The starting design is a 65-residue minibinder whose β-strands and two helices sit against a QueD-like queuosine biosynthesis protein, covering a target helix and the loops and strands nearby.

Target sequence: MSELVFLTVKHHFSAGHRIPGLAGAGGKCATPHGHTFGVEWTFQVSSLDASEFEFAEAKKLLRGWVDEHLDHGFLVAPDDLLVRNTFADNGWKYFEVPPVPSTEAIGALLLRVANGFEAITAPCTQVLITEGPHNEARVVARR

Starting design: GVRRISKDTLELKDGDGVLYFSADAYREFLRQLIAMYSADGDMQYMADAFQRWLDSVKAERANFN

Predicted complex (target, then binder):
Amino acid sequence: MSELVFLTVKHHFSAGHRIPGLAGAGGKCATPHGHTFGVEWTFQVSSLDASEFEFAEAKKLLRGWVDEHLDHGFLVAPDDLLVRNTFADNGWKYFEVPPVPSTEAIGALLLRVANGFEAITAPCTQVLITEGPHNEARVVARR
Amino acid sequence: GVRRISKDTLELKDGDGVLYFSADAYREFLRQLIAMYSADGDMQYMADAFQRWLDSVKAERANFN
């Protein structure tokens, strides 16, 4: 048998973000936005053996992390000092997403989070993240 | 942190770095946050927090002549 087997865990969270960027859509005075982000983690397993990946454990860890660190917060670039200091000075929930909190950078963060849990032994090979009906990003792990 | 140094100018110190920026721009940014979070009912508590902060920034301006 040579099938590739991929398993998916899904979640969502609501957060604000602002994407500082080049002069243009995200340039000077970038407007903050609020979205519900959809998240889909894809894991590769080495066989059809269902015991290789435990959905309940993966869901607990991944959804728990997102709920604790991202949900109902603000996603900020590490060097967006105005936003970071305003939120920090007031004790408001924020999370730094390098280099900027773009959809693709959020996806890259979530890929790293999934691969950082020792209890999740299968590799996360892809994250699909969506923000509203307009934008999505697919971030794929390098081999 | 952020502090007012004149009627129109705020100072941001972060470590050894200093940035000066428009108080008007900062207030406009706070109004944008209020509008954003007010559009989502389960985030209204954040809009209320931002409004209290905006009111504080406005009140501090009155101390400069």

From the binder's strands, Leu12, Asp14 and Phe21 meet the target helix between Leu81 and Asn85. The binder's first helix runs from Tyr26, hydrogen-bonded to target Thr86, past target Pro32, to Met36 and Tyr37 near target Phe74. The following loop touches target His72, and the second helix gathers around target Trp92.

All structures and outcomes here are a computational model's assessment, not laboratory measurements. Each trial makes one replacement in the incumbent, the best design so far, and is judged against it.

## Trial 1: Y37L

Y37L is predicted to be deleterious, and the starting design remains the incumbent. Tyr37, on the first helix, hydrogen-bonds to the backbone of target Gly73. With leucine, the binder can no longer be placed reliably. Leucine lacks both the hydroxyl and the aromatic ring, and either loss could be responsible.

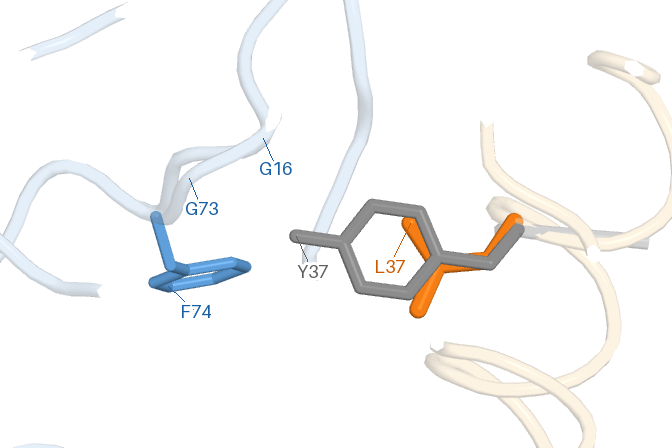
Y37L beside target Gly16, Gly73 and Phe74, with the old side chain gray, the new one orange and target residues blue. These views use one predicted model apiece and draw its polar contacts as dashes; the text counts only contacts that most of the models share.

## Trial 2: F21I

With F21I the modelled interface improves greatly, and this variant becomes the incumbent. Both side chains rest on target Leu82 from the third strand, but β-branched isoleucine may suit the strand and fit the leucine more neatly. Elsewhere, the backbones of binder Gly1 and Lys13 gain hydrogen bonds to target Asn85, while binder Leu12 and Asp14 leave target Leu81. Tyr37 loses its bond to target Gly73, so that bond appears dispensable.

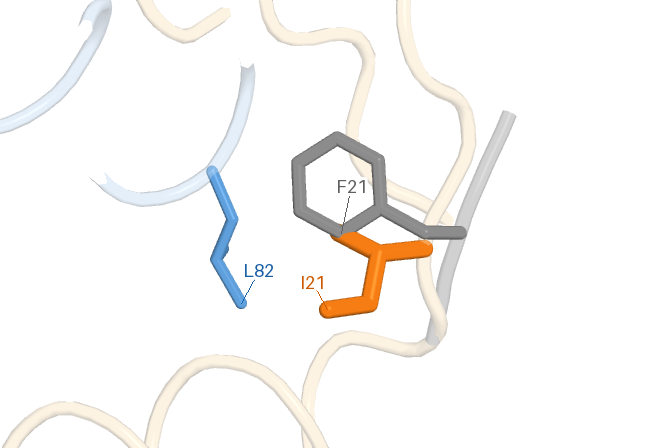
F21I beside target Leu82.

## Trial 3: F29I

F29I is predicted to be severely damaging and is set aside. Phe29, on the first helix, spans target Pro32, Leu82, Val83 and Thr86, whereas the variant has no dependable placement. The broad ring probably bridges the target's loop and helix in a way that isoleucine cannot.

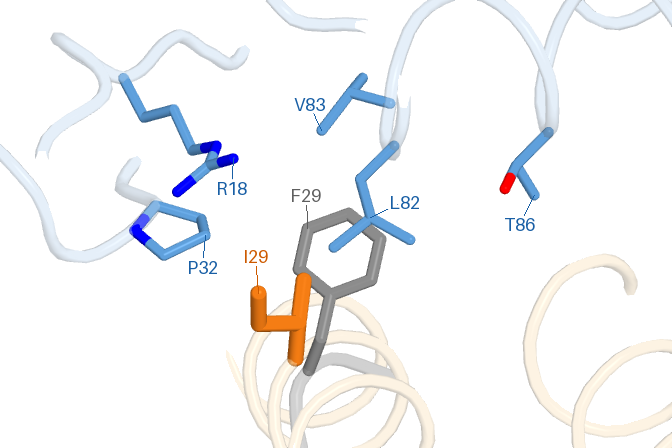
F29I among target Arg18, Pro32, Leu82, Val83 and Thr86.

## Trial 4: K13Q

K13Q is predicted to be neutral, so Lys13 stays. This second-strand position hydrogen-bonds to target Asn85 through its backbone before and after, which plausibly explains why the side chain matters little.

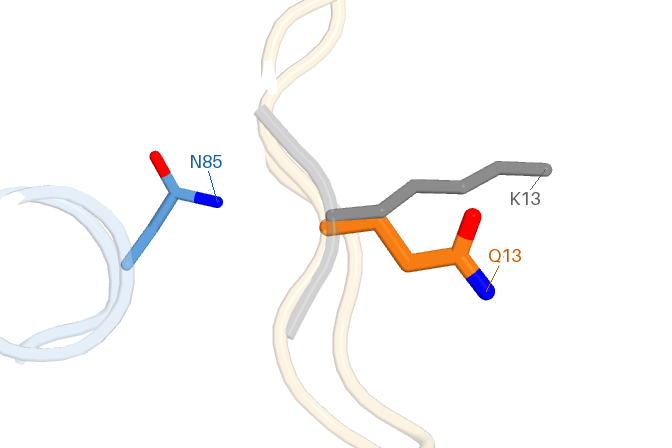
K13Q beside target Asn85.

## Trial 5: Q32I

Under Q32I the modelled interface deteriorates sharply, and the incumbent stands. Gln32, on the first helix, lies against target Thr31 and Pro32; with isoleucine, no convincing complex emerges. A flexible side chain with a polar tip may follow this loop better than a branched hydrocarbon.

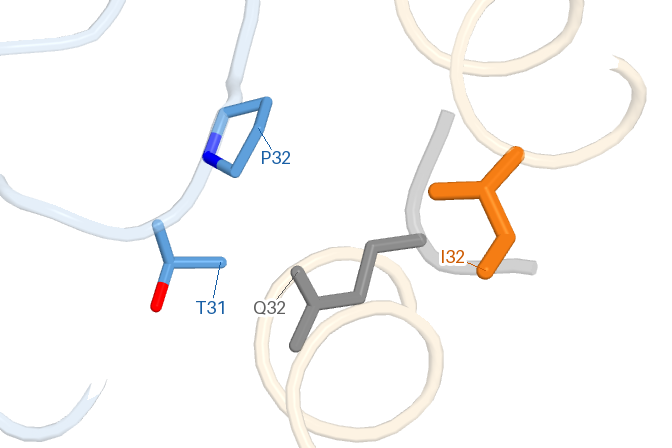
Q32I beside target Thr31 and Pro32.

## Trial 6: F50V

F50V is predicted to be highly advantageous and joins F21I in the incumbent. Phe50, on the second helix, touches target Thr86, Phe87 and Trp92, while valine reaches only Trp92. The backbone hydrogen bonds to target Asn85 pass from binder Gly1 and Lys13 to Leu12 and Gly17. Removing bulk may let the binder settle more comfortably, even though its Asp14 now lies near the similarly charged target Asp89.

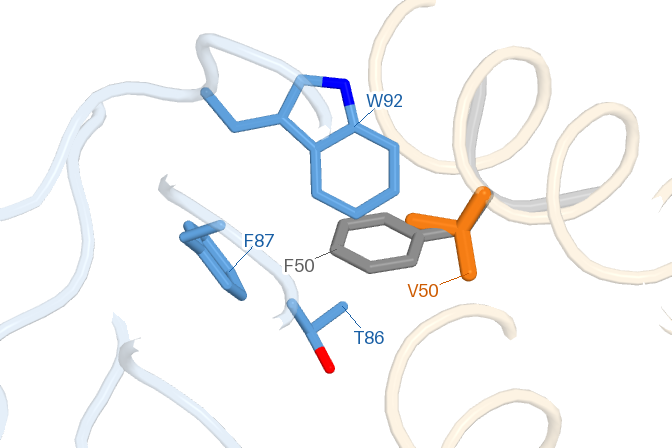
F50V among target Thr86, Phe87 and Trp92.

## Trial 7: W53Y

W53Y is predicted to be tolerated, without a gain that would displace the incumbent. Tyrosine keeps this second-helix position against target Asn90 and Trp92, suggesting that a smaller aromatic ring suffices. Binder Asp14 trades its proximity to target Asp89 for a salt bridge with target Arg84, with no evident net benefit.

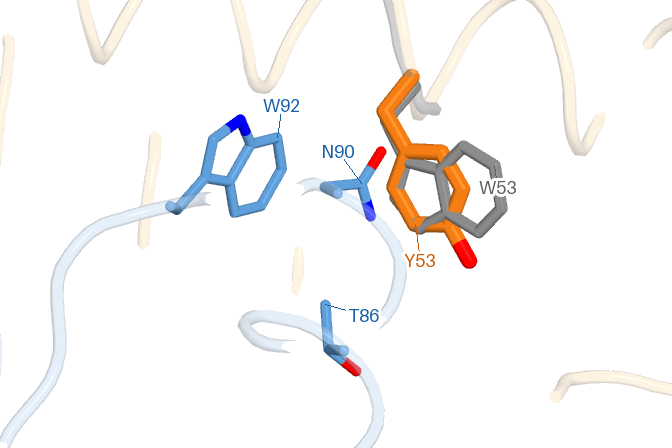
W53Y near target Thr86, Asn90 and Trp92.

## Trial 8: K13R

K13R leaves the modelled interface essentially unchanged and is not kept. Lysine and arginine both only graze target Asn85 and Asp89. As with glutamine, the side chain seems to contribute little.

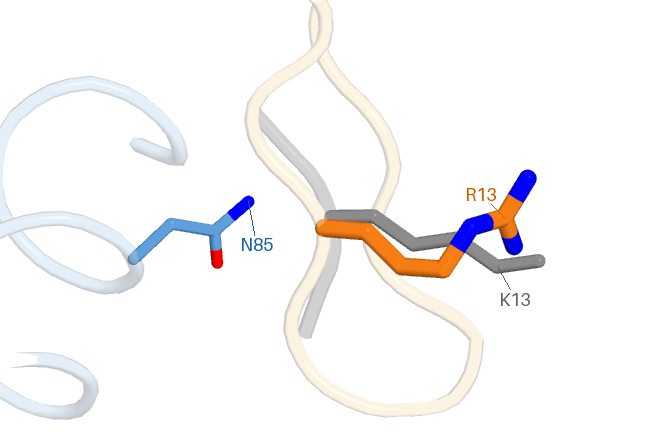
K13R beside target Asn85.

## Trial 9: M46F

M46F is predicted to be deleterious, so Met46 is retained. On the second helix, methionine leans on target Trp92, whereas phenylalanine meets target His72 instead. The rigid ring apparently cannot reproduce the fit of a pliable thioether against the indole.

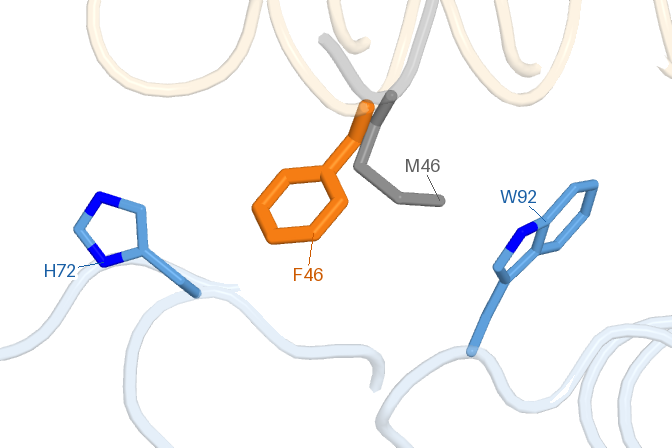
M46F with target His72 and Trp92.

## Trial 10: L19M

The replacement L19M is predicted to be neutral, and the incumbent holds. Either residue covers target Leu81 and Leu82 from the third strand, as might be expected of similarly sized hydrophobic side chains. Polar contacts around target Arg84 and Asn85 rearrange without changing the result.

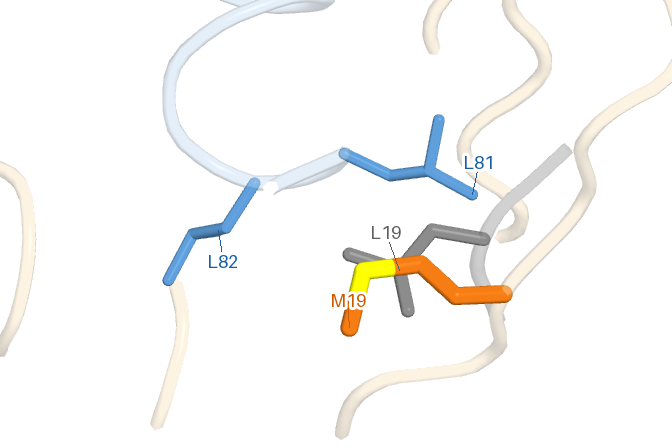
L19M beside target Leu81 and Leu82.

## Trial 11: L30P

L30P is predicted to be strongly deleterious and is dropped. Leu30 only brushes target Thr86, yet the proline variant cannot be positioned with confidence. Proline lacks the amide hydrogen needed within a helix, so it probably distorts the first helix and the interface residues on it.

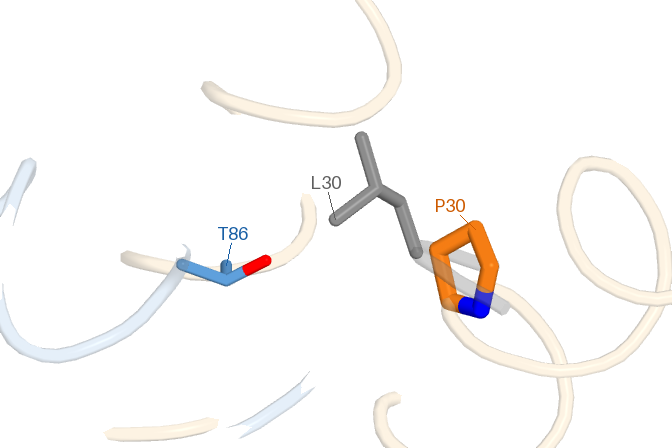
L30P near target Thr86.

## Trial 12: M36W

With M36W the modelled interface deteriorates, and Met36 stays. From the first helix, methionine nestles among target Gly16, Pro32, His33, Gly34 and Phe74. Tryptophan keeps most of these neighbours but exchanges Pro32 for Ala15, while binder Leu33 gains contact with target Phe74. The indole may be too bulky or rigid for this site.

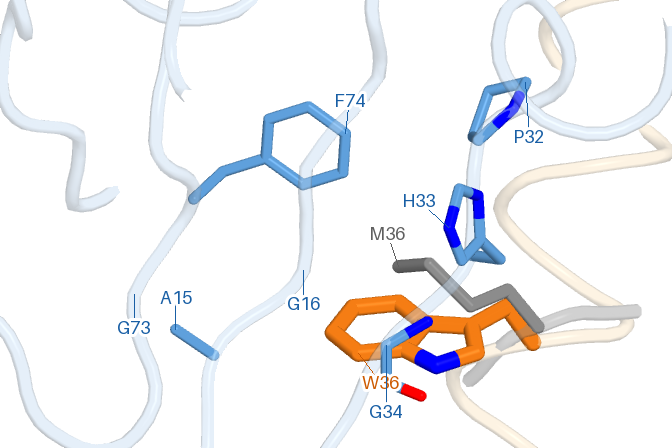
M36W among target Ala15, Gly16, Pro32, His33, Gly34, Gly73 and Phe74.

## Trial 13: D42T

D42T is predicted to be tolerated but is not carried forward. Asp42, in the loop between the binder's helices, scarcely reaches target His72, whereas threonine hydrogen-bonds to it. Such a bond may do little more than replace one with water.

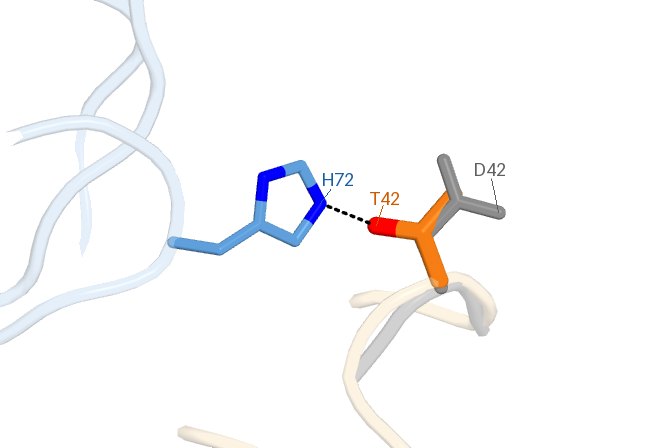
D42T beside target His72.

## Trial 14: D42S

D42S is predicted to be neutral, leaving the incumbent in place. Serine, like aspartate, makes only marginal contact with target His72. Together with the threonine result, this suggests that neither the charge nor the hydrogen bond matters much here.

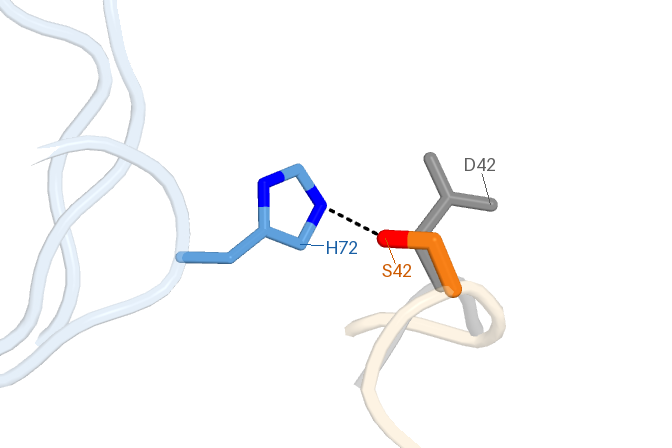
D42S beside target His72.

## Trial 15: L30Q

L30Q is predicted to be damaging, though less so than L30P, and Leu30 remains. The light touch on target Thr86 gives way to no persistent contact, and the binder's strand contacts with target Asn85 shift. These changes do not clearly explain the result. Since glutamine suits helices, leucine's hydrophobicity may help support the binder's own fold.

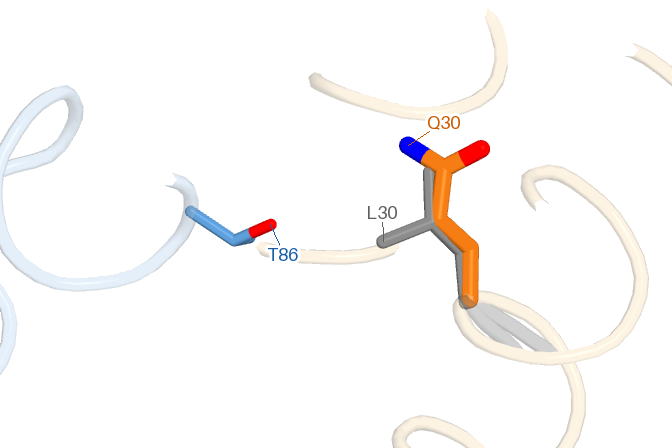
L30Q near target Thr86.

## Trial 16: L12Y

L12Y makes the modelled interface deteriorate and is not adopted. Leu12, on the second strand, bonds to target Asn85 through its backbone. Tyrosine instead lies against target Leu82 and Asn85, and the backbone bonds from binder Gly1 to target Asp89 and from binder Gly17 to target Asn85 disappear. The larger ring may push the strands out of position.

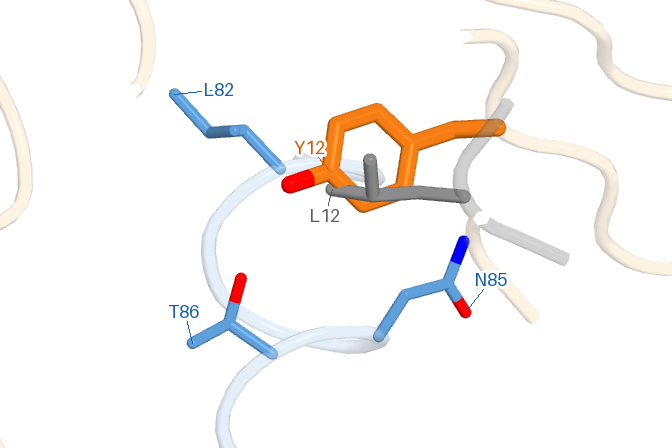
L12Y near target Leu82, Asn85 and Thr86.

## Trial 17: Y26L

Y26L is predicted to be deleterious, and the incumbent is unchanged. Tyr26, on the first helix, rests on target Leu82 and hydrogen-bonds to target Thr86; leucine hardly reaches either. New salt bridges from binder Asp14 and Asp16 to target Arg84 apparently do not make up for the missing ring and hydroxyl.

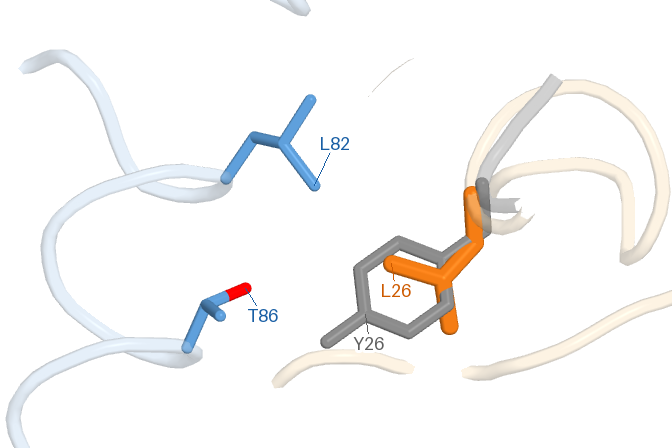
Y26L beside target Leu82 and Thr86.

## The resulting design

The best design in the series is F21I+F50V, whose modelled interface is confidently placed and ranks far above that of the start.

Final design: GVRRISKDTLELKDGDGVLYISADAYREFLRQLIAMYSADGDMQYMADAVQRWLDSVKAERANFN

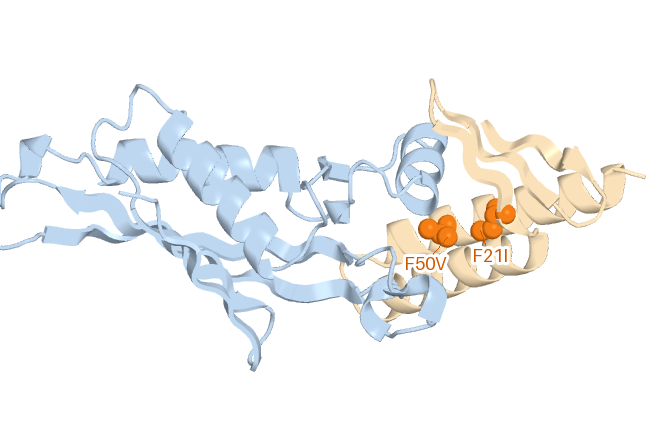
The whole final complex, with the target pale blue, the binder pale orange and the F21I+F50V side chains as orange spheres.

## What the target asks of a binder

The predictions favor an intact first helix that links the target's Leu82–Phe87 surface to its Pro32 loop. On the binder, this means a ring and hydroxyl at Tyr26, a broad aromatic face at Phe29, a flexible polar Gln32 and a pliable Met36, with hydrophobic Leu30 in likely support. Tyrosine is also preferred to leucine at position 37, at least in the starting design.

On either side, moderate size is favored: isoleucine at binder position 21 against target Leu82, and valine at 50 with methionine at 46 against target Trp92. Binder position 19 accepts leucine or methionine, 53 accepts tryptophan or tyrosine, and 13 and 42 tolerate the polar replacements tried.

The predictions disfavor the bulky aromatics tried at binder positions 12, 21, 36, 46 and 50, branched aliphatic replacements at 26, 29 and 32, and glutamine or especially proline at 30. Overall, they favor side chains that fit their sites over the mere addition of a hydrogen bond or salt bridge.